Researcher: The target is a bacterial HEPN AbiU2-like domain-containing protein: MDMDFSTKEAVEKYLPLMHELAIRIELVAQAFDGRLNLSPPYAREYAYFQFRRICELIALGCLQLHGDLPDAQTKTSRKEWNAEKIMKLLHRNHPHSFPQSSVRIKTADGWNIQGNSKPNALTLNEFKTLYAECSHVLHRGTISTVESSRDFTQSDYQKAVDWQSKIVDLMNEHLILRSNGRGMYMISMRTESGYPECSIVDIVNPGGLQVQTINLYVGDNIIHSYVANNKL

The starting nanobody, numbered sequentially along its chain, is: EVQLLESGGGLVQPGGSLRLSCAASGRYFSAFYMAWFRQAPGKERELVSEISVLDLTYYADSVKGRFTISRDNSKNTLYLQMNSLKPEDTAVYYCNAVLNINGGAEHYWGQGTLVTVSS

The two are predicted to dock like this:
């Protein structure tokens, strides 16, 4: 349907989104380990701000990689910012459009790839719940809402930590299936370069696989500043 | 509550290898910033290596190129692969996890595992 769609160009637009996503995941970790010097209510709010951005990055990334779907190239879809609406649009034409956690298992001959590899990985249903919860947590509300609000609890904070673990389990290593058996994308958020990498796996007749690997580079091409681990 | 249990220590000759493991309890493992520390007799505890939630690693200069930290979130386990061991690597090795579960930054420690490198 999309006569000018290129998997390479889609991945080149996906990788900067994944680089930003990795930075935001690490910033949440810094909020949770005390390096940002935020008290627990504010560390939690900070995490939910990042979770909203992370959900948006996931959805926009999927829109880029699934740009060969009929609904993905319309003016309406290109202007859509709501992460849940984006994923609903993609799911309509491709039920397996959401990322799957993956693992690479070293063998004598190379690597085996397993999708849906981590049972704690964020699911599409949990993604929708999280995205809605981000709006609820970040909204200050009316005076009536403020006056009736319950106190912050330790379990509210622990829920945010749980969301972080699910996001990490989903995204650190993941794959995205292409529609109609065309192949998949395989993503690692950290490589030896310190930047994300995506491999395009195409299914080629007769029964072969063709793999093209694309990396984010620092050099003549303008690249995002890499935020190093601001640890301890 | 998070509990950490180290294993894999032992006696090894110089130039040998050991792999340490740290099994963690709890469902928050993927959210932890994790590290290995060591303490030689009569010395202060020192950082050996650390790993972020997305596997960004750091190594003390004394172990760079010889030690490799890794984690397997599906097994709730942190690892330290130690190669080309030297007598100065002799120490009790401790697993450490940092996470603010209860409203303050908390360090969780294992009991330690002894590594002895001698002829």
């Amino acid at each position: 349907m999309d006569m000018d769609f290129s998997t390479k160009e889609a991945v080149e637009k996906y990788l900067p989104l994944m680089h930003e996503l990795a930075i935001r995941i690490e910033l949440v970790a810094q909020a949770f380990d005390g390096r940002l010097n935020l008290s627990p209510p504010y560390a939690r709010e900070y995490a939910y701000f990042q979770f909203r951005r992370i959900c948006e990055l996931i959805a926009l990334g999927c829109l880029q990689l699934h740009g060969d779907l009929p609904d993905a190239q319309t003016k309406t879809s290109r202007k859509e910012w709501n992460a849940e609406k984006i994923m609903k649009l993609l799911h309509r034409n491709h039920p397996h459009s959401f990322p799957q956690s993956s693992v690479r298992i070293k063998t004598a001959d190379g690597w085996n790839i397993q999708g849906n590899s981590k049972p704690n990985a964020l699911t599409l249903n949990e993604f929708k719940t999280l995205y809605a919860e981000c709006s609820h947590v970040l909204h200050r509300g009316t005076i009536s809402t403020v006056e009736s609000s319950r106190d912050f609890t330790q379990s509210d904070y622990q829920k945010a930590v749980d969301w972080q673990s699910k996001i990490v389990d989903l995204m650190n290593e993941h794959l995205i299936l292409r529609s109609n058996g065309r192949g998949m994308y395989m993503i690692s958020m950290r490589t030896e370069s310190g930047y994300p990498e995506c491999s395009i796996v195409d299914i080629v007749n007769p029964g072969g696989l063709q793999v093209q690997t694309i990396n984010l580079y620092v050099g003549d091409n303008i690249i995002h500043s890499y935020v190093a681990n601001n640890k301890l | 509550e998070v509990q950490l249990l180290e294993s894999g220590g032992g006696l090894v000759q110089p130039g040998g290898s050991l792999r340490l493991s740290c099994a963690a309890s709890g469902r928050y493992f993927s959210a932890f910033y994790m590290a290995w520390f060591r303490q030689a007799p009569g010395k202060e505890r020192e950082l050996v290596s650390e790993i972020s939630v997305l596997d960004l690693t750091y190594y003390a200069d004394s172990v760079k190129g010889r030690f490799t930290i890794s984690r397997d979130n599906s097994k709730n386990t942190l690892y330290l692969q130690m190669n080309s061991l030297k007598p100065e690597d002799t120490a009790v090795y401790y697993c450490n996890a940092v996470l603010n579960i209860n409203g303050g930054a908390e360090h969780y420690w294992g009991q330690g595992t002894l590594v002895t490198v001698s002829s």

Modeller: Every structure and outcome here comes from computational prediction rather than an assay.

Researcher: What happens to binding when the binder carries leucine 54 to asparagine and leucine 56 to tyrosine?

Modeller: Predicted binding deteriorates sharply. Leu54 lay against target Ala22, Ile25, Glu26 and Asn172, while Leu56 only grazed Glu26. The variant has no reliable placement, possibly because polar asparagine suits that partly hydrophobic patch poorly, though either edit could be responsible.

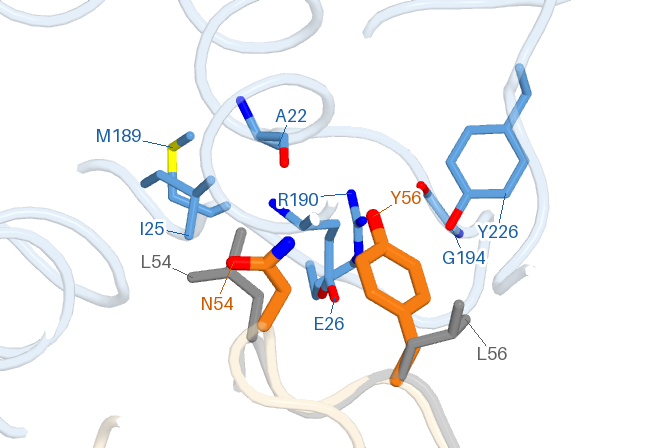
Leucine 54 to asparagine and leucine 56 to tyrosine on the earlier pose, old side chains gray and new orange, with target residues including Ala22, Ile25 and Glu26 blue. These views use one predicted model apiece and draw its polar contacts as dashes; a bond that most other predictions lack is treated as absent in the text.

Researcher: I need to at least match the starting design. Does serine 30 to glutamate with serine 52 to asparagine clear that bar?

Modeller: No, it is predicted to fall far short. The serines hydrogen-bonded to target Asp169 and Glu26 respectively, and no dependable pose remains. Glutamate may be repelled by Asp169, but this round cannot separate the edits.

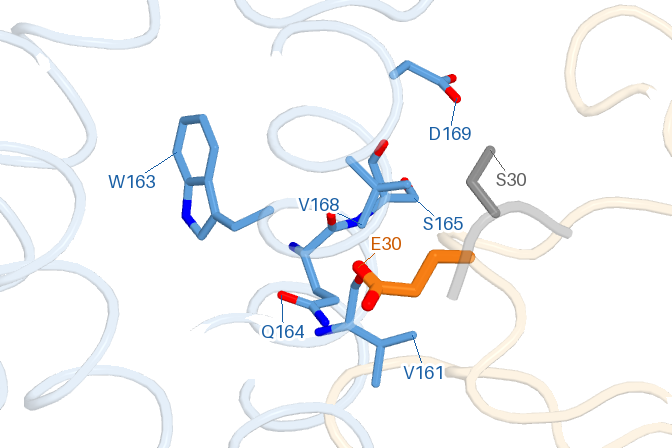
Serine 30 to glutamate on the earlier pose, near target Ser165, Val168 and Asp169.

Researcher: If built, would isoleucine 101 to proline beat the starting design?

Modeller: Probably not; they are predicted to be about even, so isoleucine stays. It rested against target Gln158, which proline only brushes, suggesting that contact matters little.

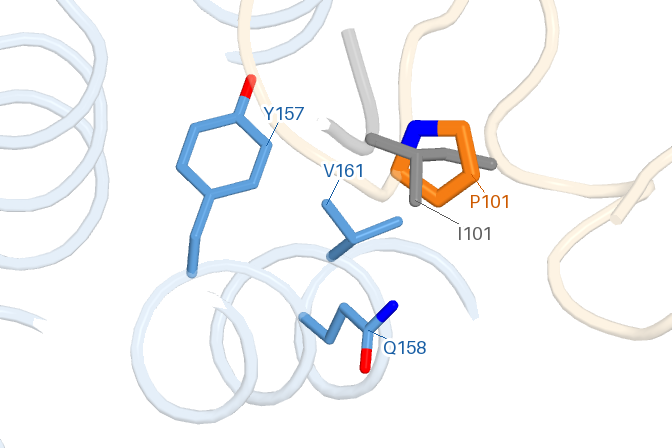
Isoleucine 101 to proline, near target Tyr157, Gln158 and Val161.

Researcher: With tyrosine 28 to isoleucine, is binding tightened or loosened?

Modeller: Tightened, by the prediction, and this becomes the working design. Tyrosine covered target Gln158, Val161 and Asp162; isoleucine scarcely reaches Gln158. The pose shifts, costing binder Arg27 its salt bridge to Asp162 and Ser30 its packing. However, binder Val53 gains target Ile25 and Glu26, and Leu54 gains Arg190, so the benefit may come from reseating the binder.

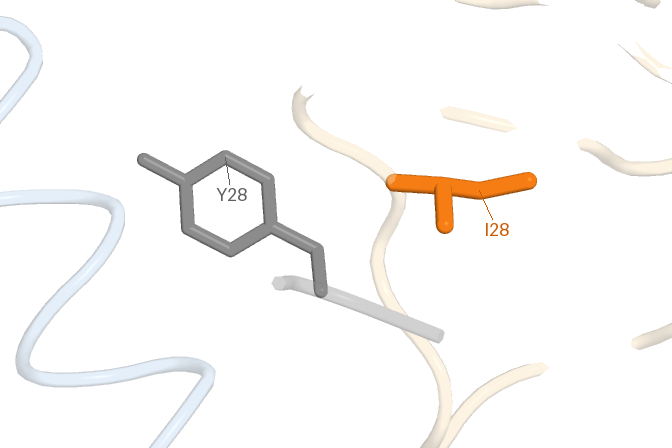
Tyrosine 28 to isoleucine, with the old binder laid onto the new pose.

Researcher: Up, down or flat: how do phenylalanine 29 to arginine and phenylalanine 32 to tyrosine affect binding?

Modeller: Far down in the prediction, with no trustworthy pose. The phenylalanines only skimmed target Gln158 and Ala29 respectively, so their contacts do not explain it.

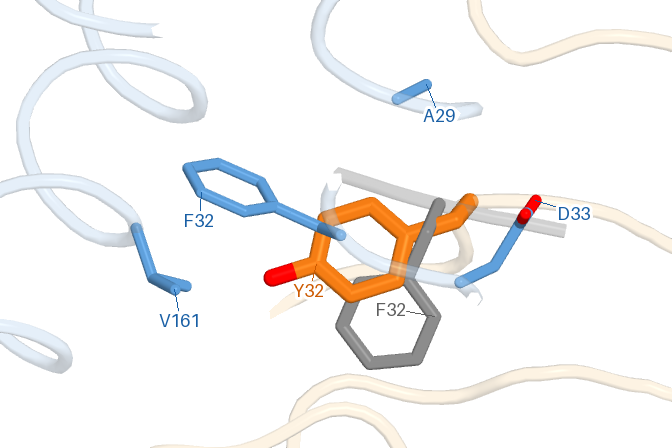
Binder phenylalanine 32 to tyrosine, near target Ala29, Phe32, Asp33 and Val161.

Researcher: What happens with arginine 27 to histidine, phenylalanine 29 to leucine and valine 53 to isoleucine?

Modeller: Modelled binding deteriorates greatly, and the binder cannot be placed reliably. Arg27 and Phe29 hardly met the target, whereas Val53 nestled among target Ile25, Glu26, Ala29 and Val168. Isoleucine might crowd that site, though its effect is not isolated.

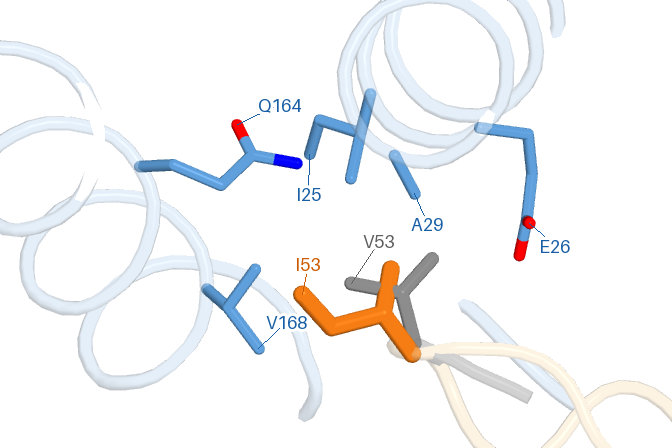
Valine 53 to isoleucine, among target Ile25, Glu26, Ala29 and Val168.

Researcher: Does serine 30 to glycine with aspartate 55 to glycine at least match the working design?

Modeller: Yes, it surpasses it in the prediction, and both edits carry forward. Position 30 stays in marginal contact, while 55 loses its hydrogen bond to target Asn172. Binder Val53 and Leu54 give up their recent gains, but Tyr33 now meets target Ala29 and hydrogen-bonds to Glu26 and Gln30. Glycine's flexibility may let the loops resettle.

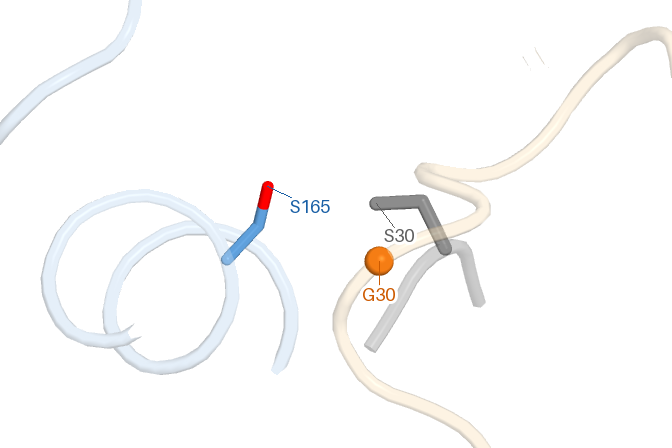
Serine 30 to glycine, beside target Ser165.

Researcher: Would glycine 30 to serine, tyrosine 33 to threonine and asparagine 100 to leucine beat that?

Modeller: Most likely, yes; predicted binding improves, and all three join the working design. Ser30 hydrogen-bonds to target Asp169 and the Ser165 backbone. Thr33 trades tyrosine's broad contacts for a hydrogen bond to target Arg35. Leu100 sheds several of asparagine's hydrogen bonds but keeps the backbone pairing with target Phe32 and sits against Phe32, Gly34 and Pro40, a plausible home for a nonpolar side chain. No single edit can take the credit.

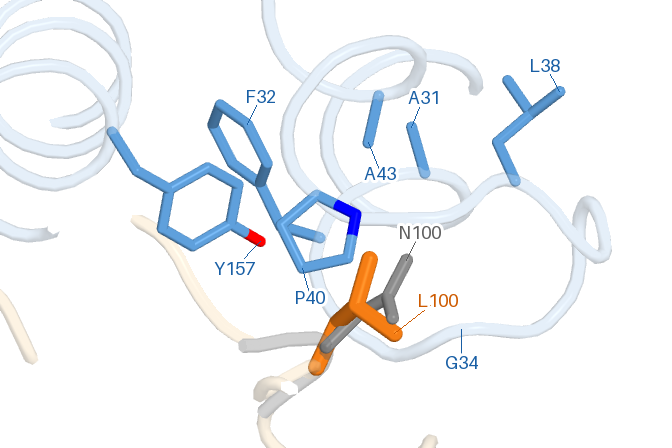
Asparagine 100 to leucine, near target Phe32, Gly34, Pro40 and Tyr157.

Researcher: Does leucine 100 to isoleucine tighten or loosen binding?

Modeller: It loosens it greatly, as modelled. Isoleucine retains leucine's contacts and adds target Asp33 and Tyr157, so the contacts do not explain the drop. Branching next to the backbone may strain the loop.

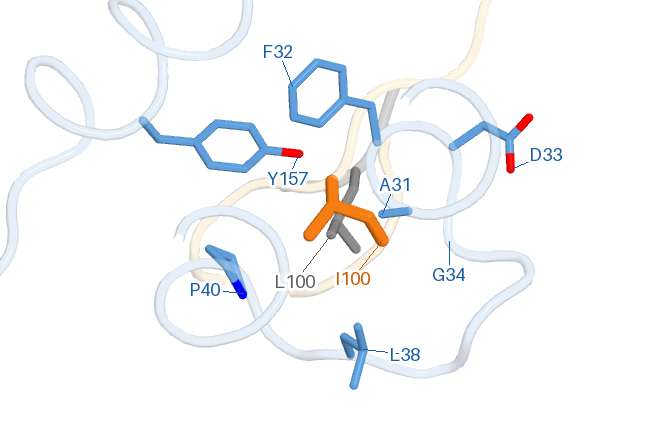
Leucine 100 to isoleucine, near target Phe32, Asp33, Pro40 and Tyr157.

Researcher: Up, down or flat for leucine 56 to isoleucine, asparagine 102 to glutamate and alanine 105 to leucine?

Modeller: Down, by the prediction. Ile56 settles against target Glu26 and Arg190, while positions 102 and 105 remain peripheral. The cost may lie elsewhere: binder Phe32 loses its packing against target Phe32 and Val161, and Thr33 its bond to Arg35.

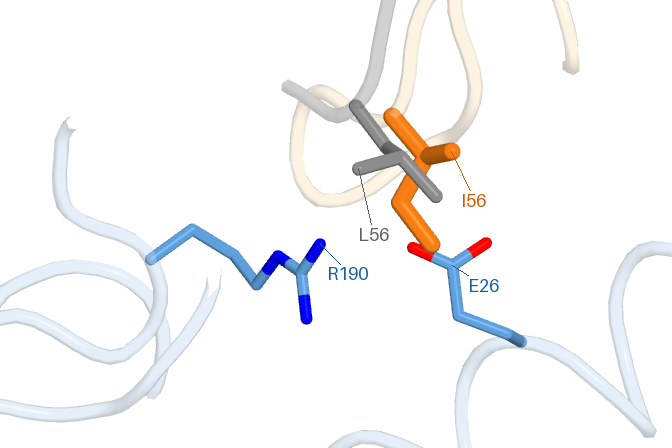
Leucine 56 to isoleucine, beside target Glu26 and Arg190.

Researcher: What happens with alanine 105 to leucine alone?

Modeller: Binding is expected to deteriorate. Either side chain only grazes target Asp33 and Gly34, but binder Phe32 and Thr33 lose the same contacts again, and binder Glu50 approaches the like-charged Asp33. The added bulk seems to act indirectly.

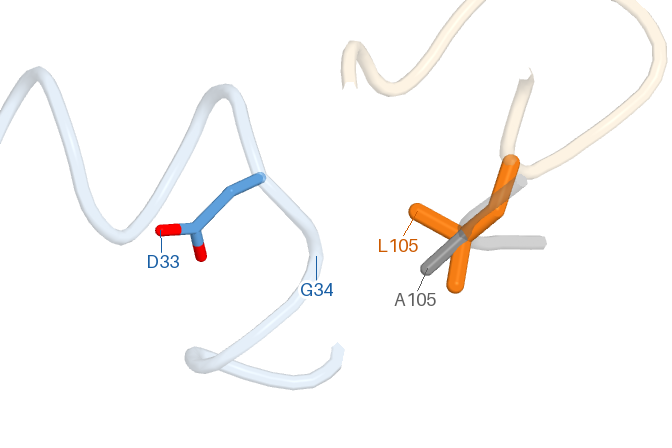
Alanine 105 to leucine, beside target Asp33 and Gly34.

Researcher: Is isoleucine 101 to valine at least as good as the working design?

Modeller: No, its predicted binding falls short. Both residues just brush target Pro40, yet binder Phe32 again loses its hydrophobic packing, which may account for the decline.

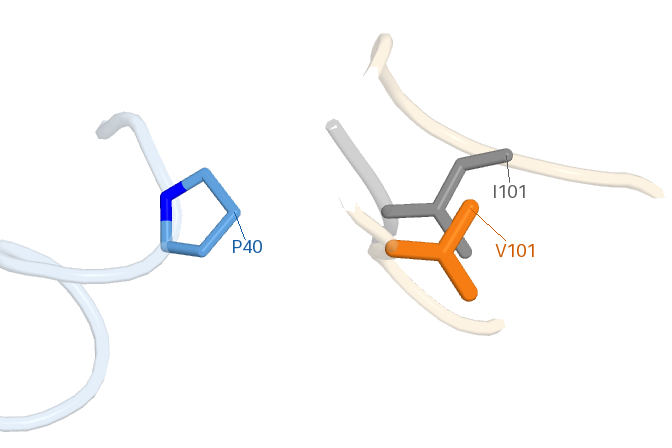
Isoleucine 101 to valine, beside target Pro40.

Researcher: Would isoleucine 28 to leucine, leucine 100 to tyrosine and isoleucine 101 to valine beat the working design?

Modeller: Probably not; the prediction is far worse. Position 28 moves from target Val161, its partner in the working design, to Asp162. Tyr100 keeps the backbone pairing but no longer lies against target Phe32 and Pro40, perhaps being too large. Val101 stays peripheral, and binder Phe32 and Thr33 lose their contacts. The blame cannot be apportioned.

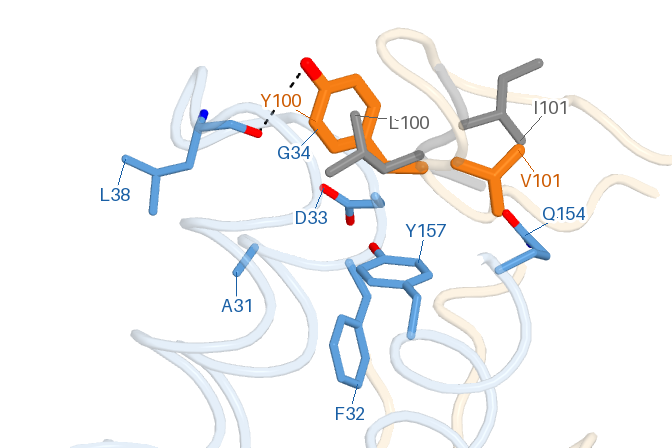
Leucine 100 to tyrosine and isoleucine 101 to valine, near target Phe32, Leu38 and Tyr157.

Researcher: With serine 52 to histidine, is binding tightened or loosened?

Modeller: Much loosened, by the look of the model. Serine hydrogen-bonded to target Glu26, whereas histidine merely skims Arg35. Binder Leu54 also loses its backbone bond to Glu26, and Thr33 its bond to Arg35. The ring probably cannot fit where the small hydroxyl did.

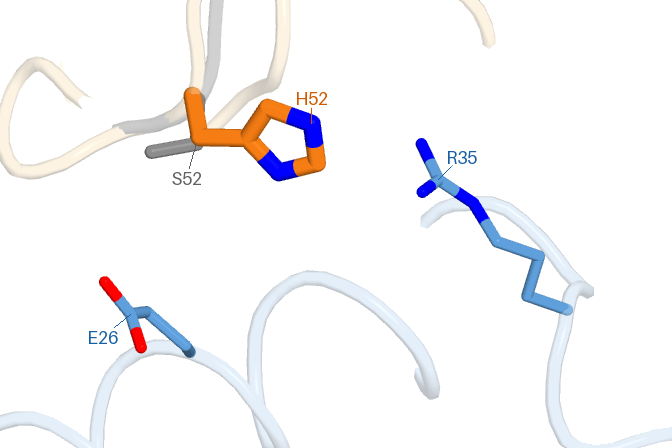
Serine 52 to histidine, near target Glu26 and Arg35.

Researcher: Up, down or flat for serine 30 to glutamate, threonine 33 to valine and leucine 100 to lysine?

Modeller: Steeply down, as computed, with no credible pose. Glutamate brings negative charge toward target Asp169, valine lacks a hydroxyl for Arg35, and lysine puts charge by Phe32 and Pro40. Any of these could contribute.

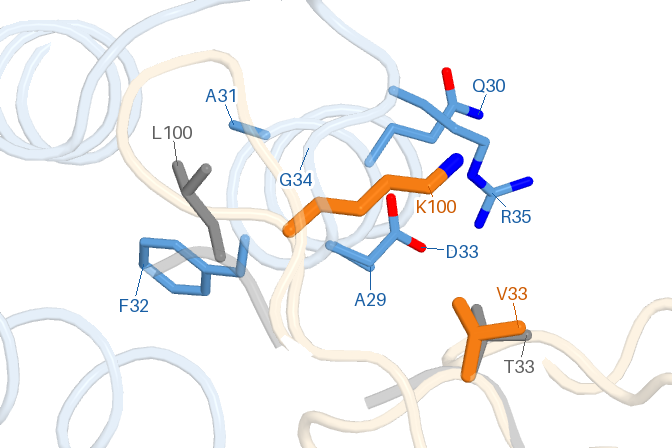
Leucine 100 to lysine and threonine 33 to valine on the earlier pose, near target Phe32, Gly34 and Arg35.

Researcher: What happens when isoleucine 101 to valine accompanies alanine 105 to leucine?

Modeller: Predicted binding deteriorates. Val101 remains marginal, Leu105 now leans on target Asp33, and binder Asn102 gains target Phe152 and Gln154. Those additions apparently cannot offset losing the binder's Phe32 packing and Thr33 hydrogen bond.

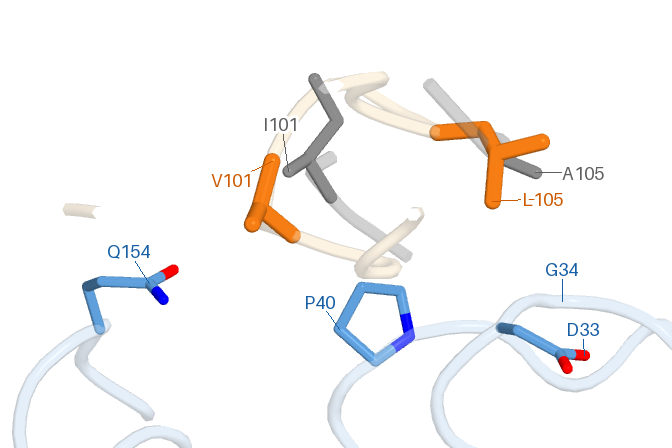
Alanine 105 to leucine and isoleucine 101 to valine, near target Asp33, Gly34, Pro40 and Gln154.

Researcher: Which design is best overall?

Modeller: The working design from round eight, predicted to bind far better than the start. Its net edits are tyrosine 28 to isoleucine, tyrosine 33 to threonine, aspartate 55 to glycine and asparagine 100 to leucine: EVQLLESGGGLVQPGGSLRLSCAASGRIFSAFTMAWFRQAPGKERELVSEISVLGLTYYADSVKGRFTISRDNSKNTLYLQMNSLKPEDTAVYYCNAVLLINGGAEHYWGQGTLVTVSS

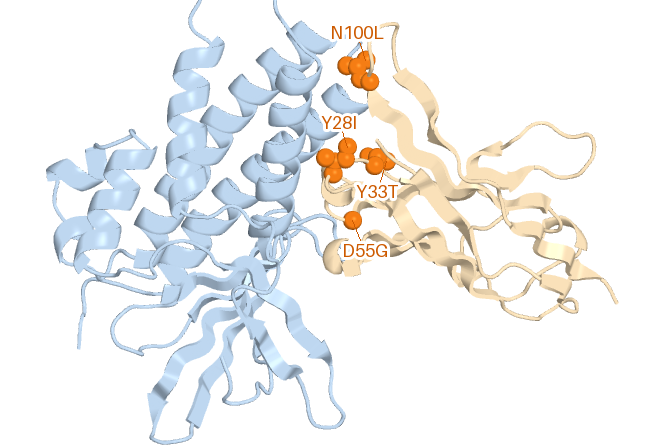
The final complex, target pale blue and binder pale orange, with side chains that differ from the start as orange spheres.

Researcher: What does this target want from a binder?

Modeller: The predictions favor closely fitted nonpolar side chains: binder Ile28 and Phe32 on target Val161, Val53 on Ala29 and Val168, Leu54 on Ala22 and Ile25, and Leu100 on Phe32 and Pro40, with its backbone paired to target Phe32. They also favor small hydroxyl residues at binder positions 30, 33 and 52, bonding to target Asp169, Arg35 and Glu26 respectively, alongside a salt bridge from binder Glu50 to Arg35.

They disfavor histidine at 52, isoleucine at 100, valine at 101 and leucine at 105; glutamate at 30 is suspect only from combined edits. Extra contacts alone are a poor guide, and even peripheral edits need checking for whether binder Phe32 stays seated on target Phe32 and Val161.